# Reading the interface between a minibinder and protoporphyrinogen oxidase

The target was protoporphyrinogen oxidase from Candidatus Methanoplasma termitum.

Target sequence: MGNKMPAKAVIYTSRLGKTRKIAKYIAKELHADEFDLKKQSVIDLSKYDHIVLGTGICAGKPYGALVSFLNENRNQLINKKESLFISCMYDDMKGVNQLERVSSELKIRDAFFFHGKGEKNDAGMEVSVDEFIKEMLKR

Starting binder sequence: DDDEGLPPEAKRKIKRIRKKIKDEGKDNVEEKGKKLQQTTDPEEKDLLQAFLNMPLRFVARKIREEARKVKREARRQ

All structures and effects described here are a model's predictions, and real binding may differ.

## Contacts along the binder's two helices

The first design, N28E/F51T/R68H, was less likely to bind, by the model, than the starting binder. On helix 1, binder N28 had hydrogen bonded to target N97, whereas glutamate kept only the packing against target M93. On helix 2, binder F51 had covered target E100, S103 and S104, but the smaller threonine hardly reached E100. New contacts, including binder H68 against target E119, apparently did not compensate. The starting binder remained the template, the best design so far and the basis for the next.

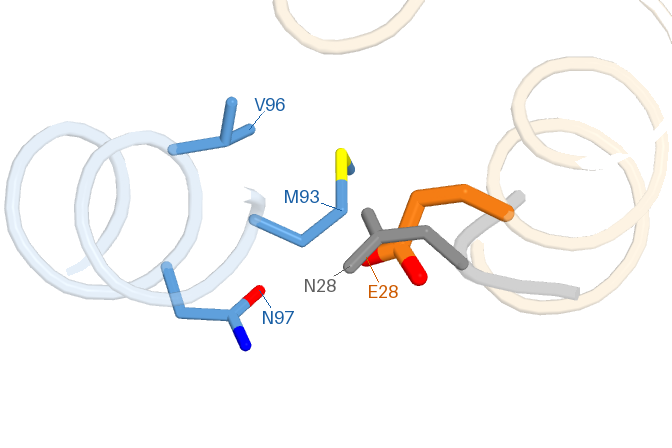
N28E beside target M93, V96 and N97, with the old side chain in gray, the new one in orange and target residues in blue. These views use one predicted model apiece and draw its polar contacts as dashes; only those that persist from model to model count as bonds in the text.

R57Y made predicted binding far less likely. Binder R57 had hydrogen bonded to the backbone of target A111 and rested against F112, both in a strand. With tyrosine, the model could not place the binder reliably. A rigid ring probably cannot reproduce the reach and hydrogen bonding of arginine.

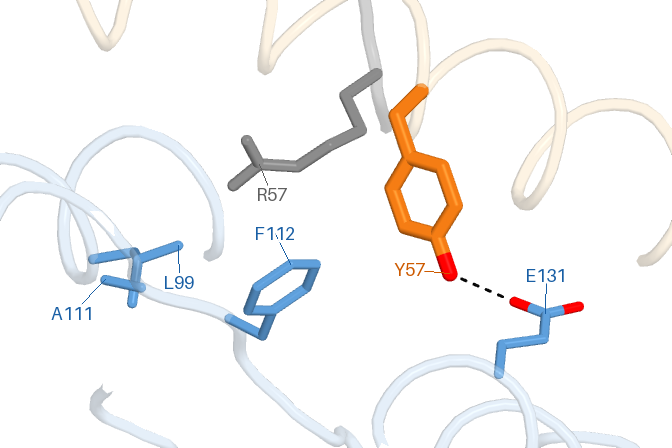
R57Y with target L99, A111, F112 and E131.

With K35N/E43Q/R68N, the model rated binding much less likely. In the template, binder K35 and E43 formed salt bridges with target E100 and K107 respectively, while binder R68 only grazed the surface. Neutral amides cannot form those charge pairs, which may explain why no dependable complex emerged, although the substitutions were not tested separately.

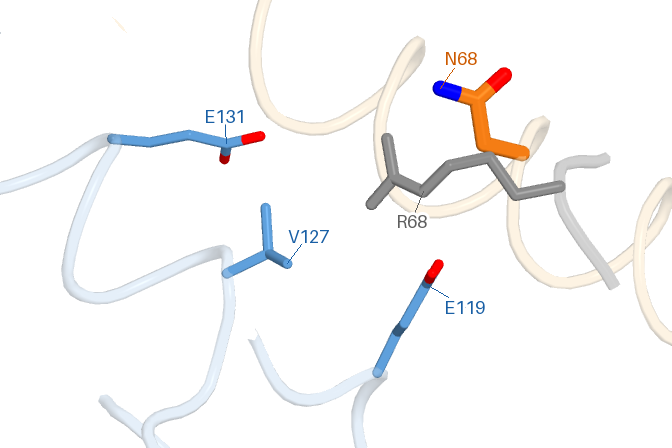
R68N, overlaid on the template's pose, near target E119, V127 and E131.

The V59F design was also far less likely to bind, by the model. Binder V59 had made only glancing contact with target M93, and the variant had no settled position on the target. A bulky ring might crowd this edge, but the contacts alone did not explain the result.

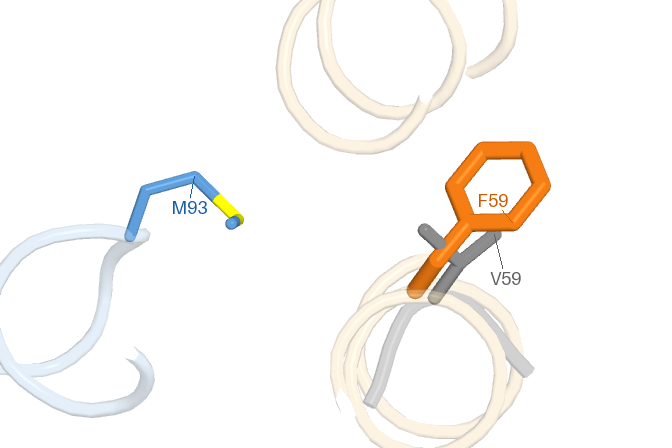
V59F next to target M93.

R57M sharply lowered the predicted chance of binding and left the binder's placement uncertain. Methionine is long and flexible and could in principle lie against target F112, but it carries no charge and cannot donate a hydrogen bond to the target A111 backbone. Together with R57Y, this suggested that the polar tip of arginine mattered here.

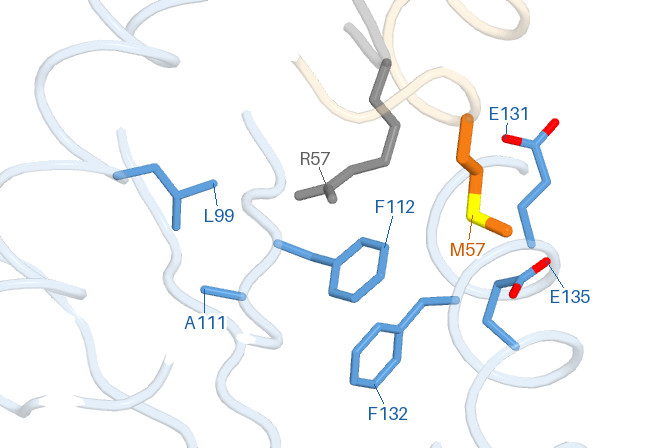
R57M, superimposed on the template's pose, among target L99, A111, F112 and E135.

## The target surface from D91 to S128

For D46S/F58M/E65D, binding was predicted to be far less likely. Binder F58 had filled a patch formed by target D91, D92, M93, V96 and F113. By comparison, binder D46 only brushed target R109, and binder E65 sat near the like-charged target E126. Losing the broad aromatic face was a plausible reason that no clear binding mode appeared, though it was not isolated.

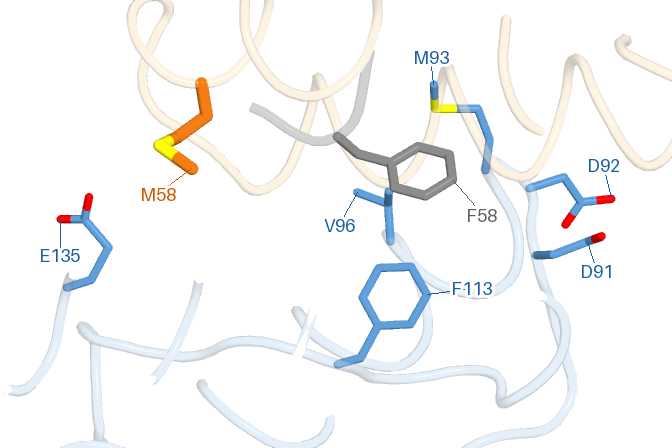
F58M, laid onto the template's pose, with target D91, D92, M93, V96 and F113.

The model judged L47G/F58G/R61F much less likely to bind and could not dock it convincingly. Glycine removed the side chains with which binder L47 met target R109 and binder F58 met the patch around target V96, and it also tends to destabilize helices. Phenylalanine, meanwhile, could not supply the hydrogen bonds of binder R61. The result could not be assigned to any one substitution.

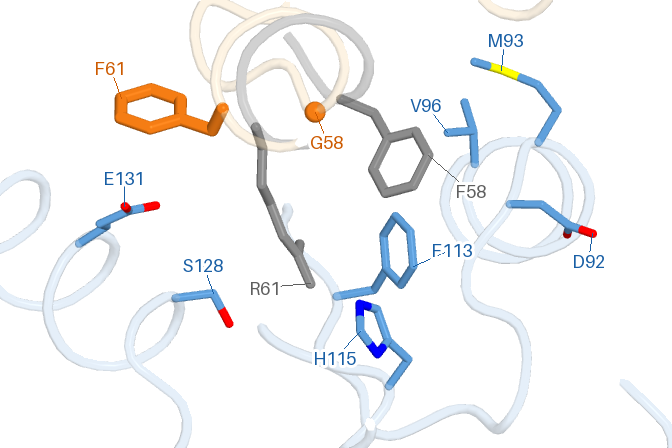
R61F and F58G, overlaid on the template's pose, near target M93, V96, F113, H115 and S128.

R61N left the design far less likely to bind, by the model. Binder R61 had hydrogen bonded to target H115 and the backbone of F113, and leaned on S128. Asparagine lost these contacts and only skimmed target E131. Although it can form hydrogen bonds, it was probably too short to span the gap.

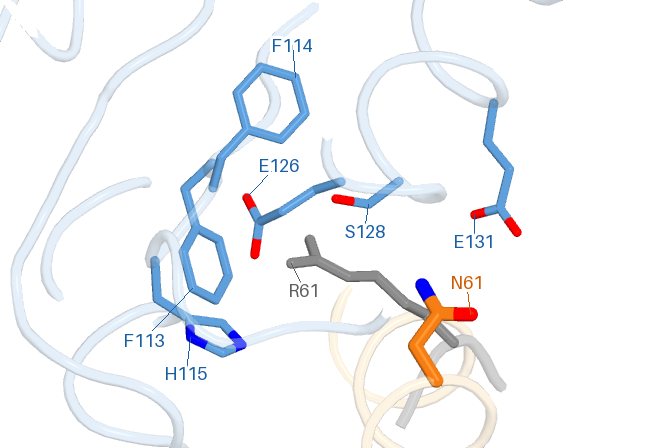
R61N with target F113, H115, S128 and E131.

Predicted binding became much less likely with F51Y/K62R/R68H. The substitutions added a hydroxyl to the binder ring lying on target E100, S103 and S104, and replaced the lysine that had engaged both the charge and the backbone of target D91. They also shortened binder residue 68. The resulting complex was too uncertain to show which change was responsible.

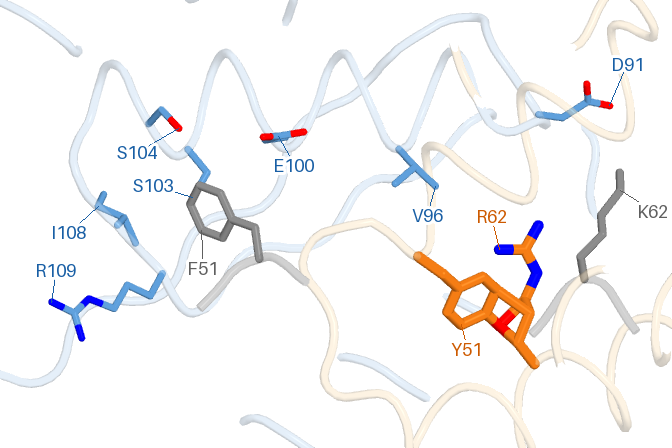
F51Y and K62R, placed on the template's pose, with target D91, E100, S103 and S104.

R61F on its own made the design more likely to bind, by the model. The binder gave up the arginine's hydrogen bonds, and the ring instead lay across target H115, V127, S128 and E131. Nearby, binder F58 gained contact with target H115, and binder E65 hydrogen bonded to the backbone of target E119. Considered alongside R61N, this suggested that reaching and covering the surface mattered more than polarity at position 61. This design became the template.

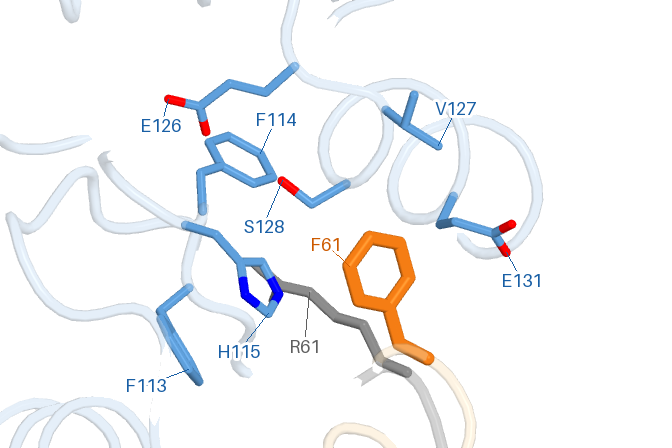
R61F among target F113, H115, V127, S128 and E131.

## The target's R109 loop and adjoining strand

Added to the new template, D46E made binding far less likely in the prediction. Binder D46 had scarcely reached target R109, whereas the longer glutamate lay against it and formed a salt bridge. Other contacts appeared too, including binder L47 with target K107. These gains did not explain the outcome, and they showed why an added salt bridge is not enough to judge a design.

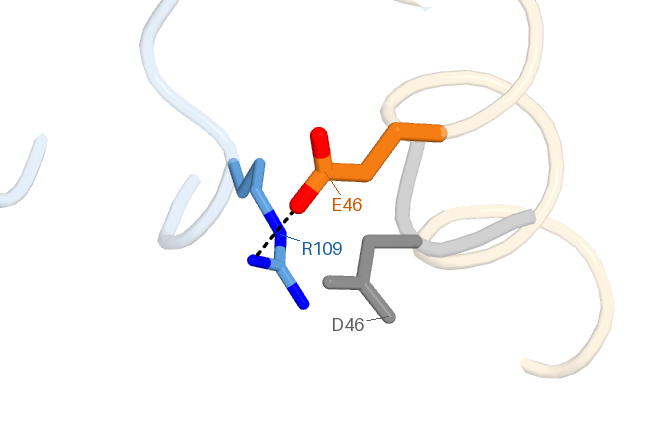
D46E beside target R109, with the earlier binder laid onto the new pose.

E43A/R57H/F61V was much less likely to bind, according to the model, which found no trustworthy arrangement for it. Binder E43 was by now only marginally in contact, at target R109. The likelier costs were that histidine lacked arginine's reach toward the target A111 backbone, and that valine could cover less of the surface around target S128.

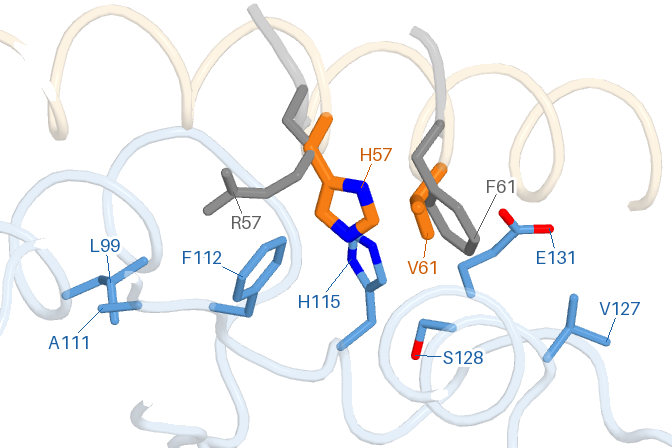
F61V and R57H with target A111, F112, H115, V127 and S128.

The modelled chance of binding fell steeply with R18T/R57A/F58R, and the binder's position was unresolved. Binder R18 had made no consistent target contact. Alanine, however, removed the side chain that held target A111 and F112, while arginine at binder position 58 brought a charge to the hydrophobic target residues M93, V96 and F113. Either could have been costly.

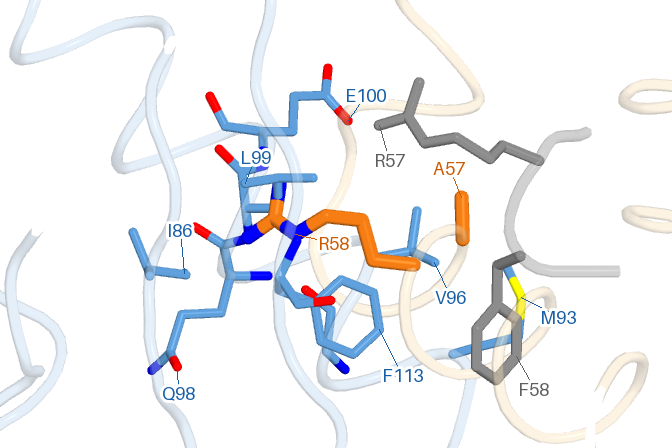
F58R and R57A, overlaid on the template's pose, near target M93, V96, L99 and F113.

## The target helix bearing M93 and E100

F58Y gave a design that was far less likely to bind, by the model. Tyrosine kept the packing on target D91, D92, M93, V96 and F113 and added a hydrogen bond to the D91 backbone, but lost contact with H115. Such a modest exchange of contacts did not account for so large an effect.

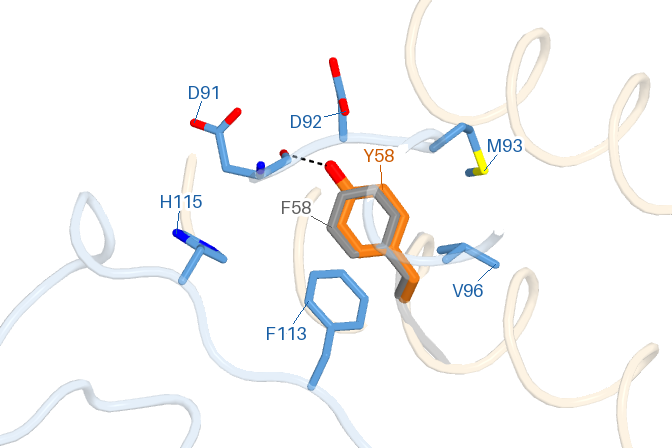
F58Y against target D91, D92, M93, V96, F113 and H115.

With N28Y/E43Q/A50Q, the prediction was again that binding was much less likely. Binder N28 had rested on target M93 and binder A50 on target R109, which binder E43 only brushed. Larger side chains at positions 28 and 50 may have crowded those contacts, but there was no reliable structure in which to check.

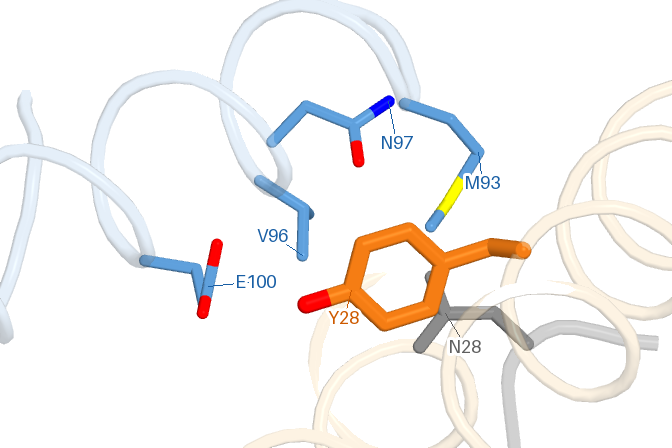
N28Y near target M93, V96, N97 and E100.

The model found K32F/P55A/F61R less likely to bind than the template. Phenylalanine at binder position 32 touched target E100 but could not keep the lysine's salt bridge, and alanine lost most of the packing of binder P55 on target V96. The restored binder R61 regained its hydrogen bond to the target F113 backbone while covering less surface. This agreed with the earlier preference for F61, though the other losses may have contributed.

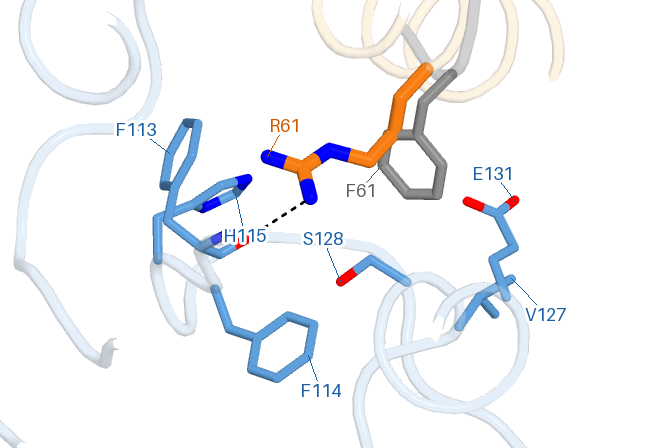
F61R with target F113, H115, V127, S128 and E131.

The F51R/F58Y/R68H design was more likely to bind, by the model, and became the template, with F61 retained. Where binder F51 had simply rested on target E100, arginine added a salt bridge to it and a hydrogen bond to target S104, a good chemical match for this polar site. Binder Y58 hydrogen bonded to the target D91 backbone, and binder H68 traded a salt bridge with target E119 for a hydrogen bond and packing on E119 and V127. Binder R57 also gained salt bridges with target D110 and E135.

F58Y alone had been strongly unfavorable, so its effect appeared to depend on the accompanying substitutions. Neither F51R nor R68H had been tested alone, and the gain belonged to the combination.

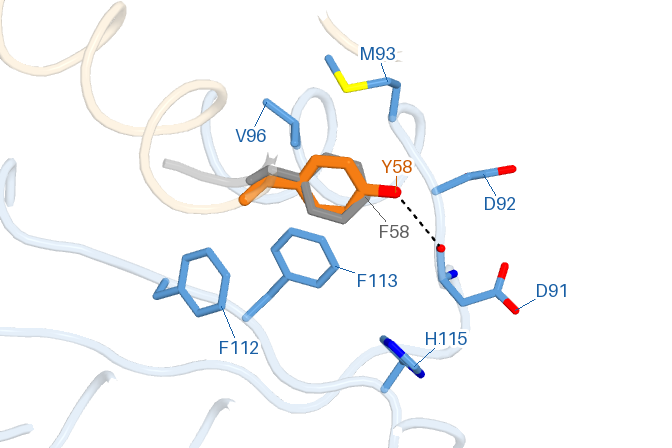
F58Y among target D91, D92, M93, V96, F112 and F113.

## The target's E119 loop and S128

E24Q/E65Q/K69L greatly reduced the predicted likelihood of binding, and no well-defined complex was found. In the template, binder E24 lay against target M93 and binder K69 against target E119. Binder E65, despite the nearby negative charge of target E126, hydrogen bonded to both the side chain and backbone of target S128. Disturbing these contacts may have outweighed any relief of repulsion.

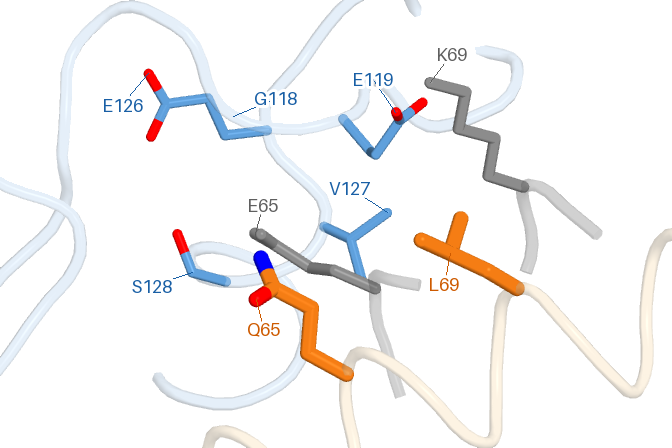
E65Q and K69L with target G118, E119, E126, V127 and S128.

By the model, Y58A/F61H/E65N was far less likely to bind, and its placement was uncertain. Alanine removed the binder ring from target M93, V96 and F113. Histidine put a smaller, more polar ring where binder F61 now met target F112, S128, E131, F132 and E135, and asparagine shortened the binder side chain that had hydrogen bonded to target S128. Several neighboring contacts were probably weakened at once, and the template was kept.

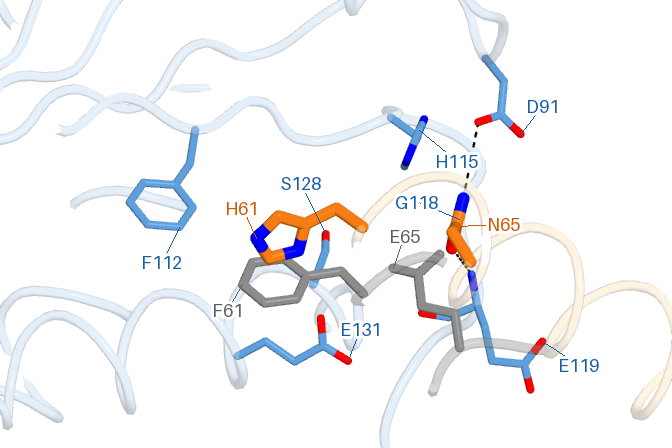
E65N and F61H near target F112, G118, E119, S128 and E131.

## The interface as a whole

The best design overall carried F51R/F58Y/R61F/R68H and was far more likely to bind, by the model, than the starting binder.

Final binder sequence: DDDEGLPPEAKRKIKRIRKKIKDEGKDNVEEKGKKLQQTTDPEEKDLLQARLNMPLRYVAFKIREEAHKVKREARRQ

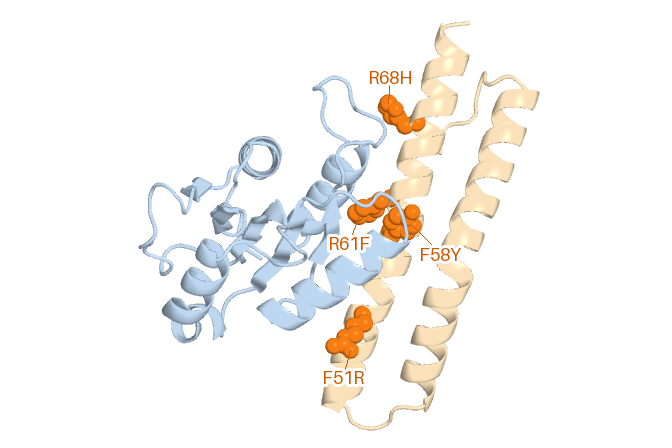
The final complex, with the target in pale blue, the binder in pale orange and the side chains that differ from the start as orange spheres.

The predictions favored an interface carried mainly by binder helix 2, centered on positions 57, 58 and 61. Position 57 called for arginine, which reached the target A111 backbone and the acidic D110 and E135. Position 61 did best with phenylalanine spread over the surface around target S128 and E131. Position 58 suited an aromatic ring against target M93, V96 and F113, with tyrosine favored only alongside binder R51 and H68. Binder M54 and P55 extended this packing to target L99 and V96.

Around that center, the favored design paired binder K32 and R51 with target E100, binder R64 with target E131, and binder H68 and R72 with target E119, while binder E65 hydrogen bonded to target S128. The predictions argued against replacing binder R57, putting a short side chain at 61, or enlarging the marginal residues as in D46E and V59F. With less certainty, because these changes came in combinations, they also disfavored removing the ring at 58 and neutralizing the binder's salt bridges to target E100.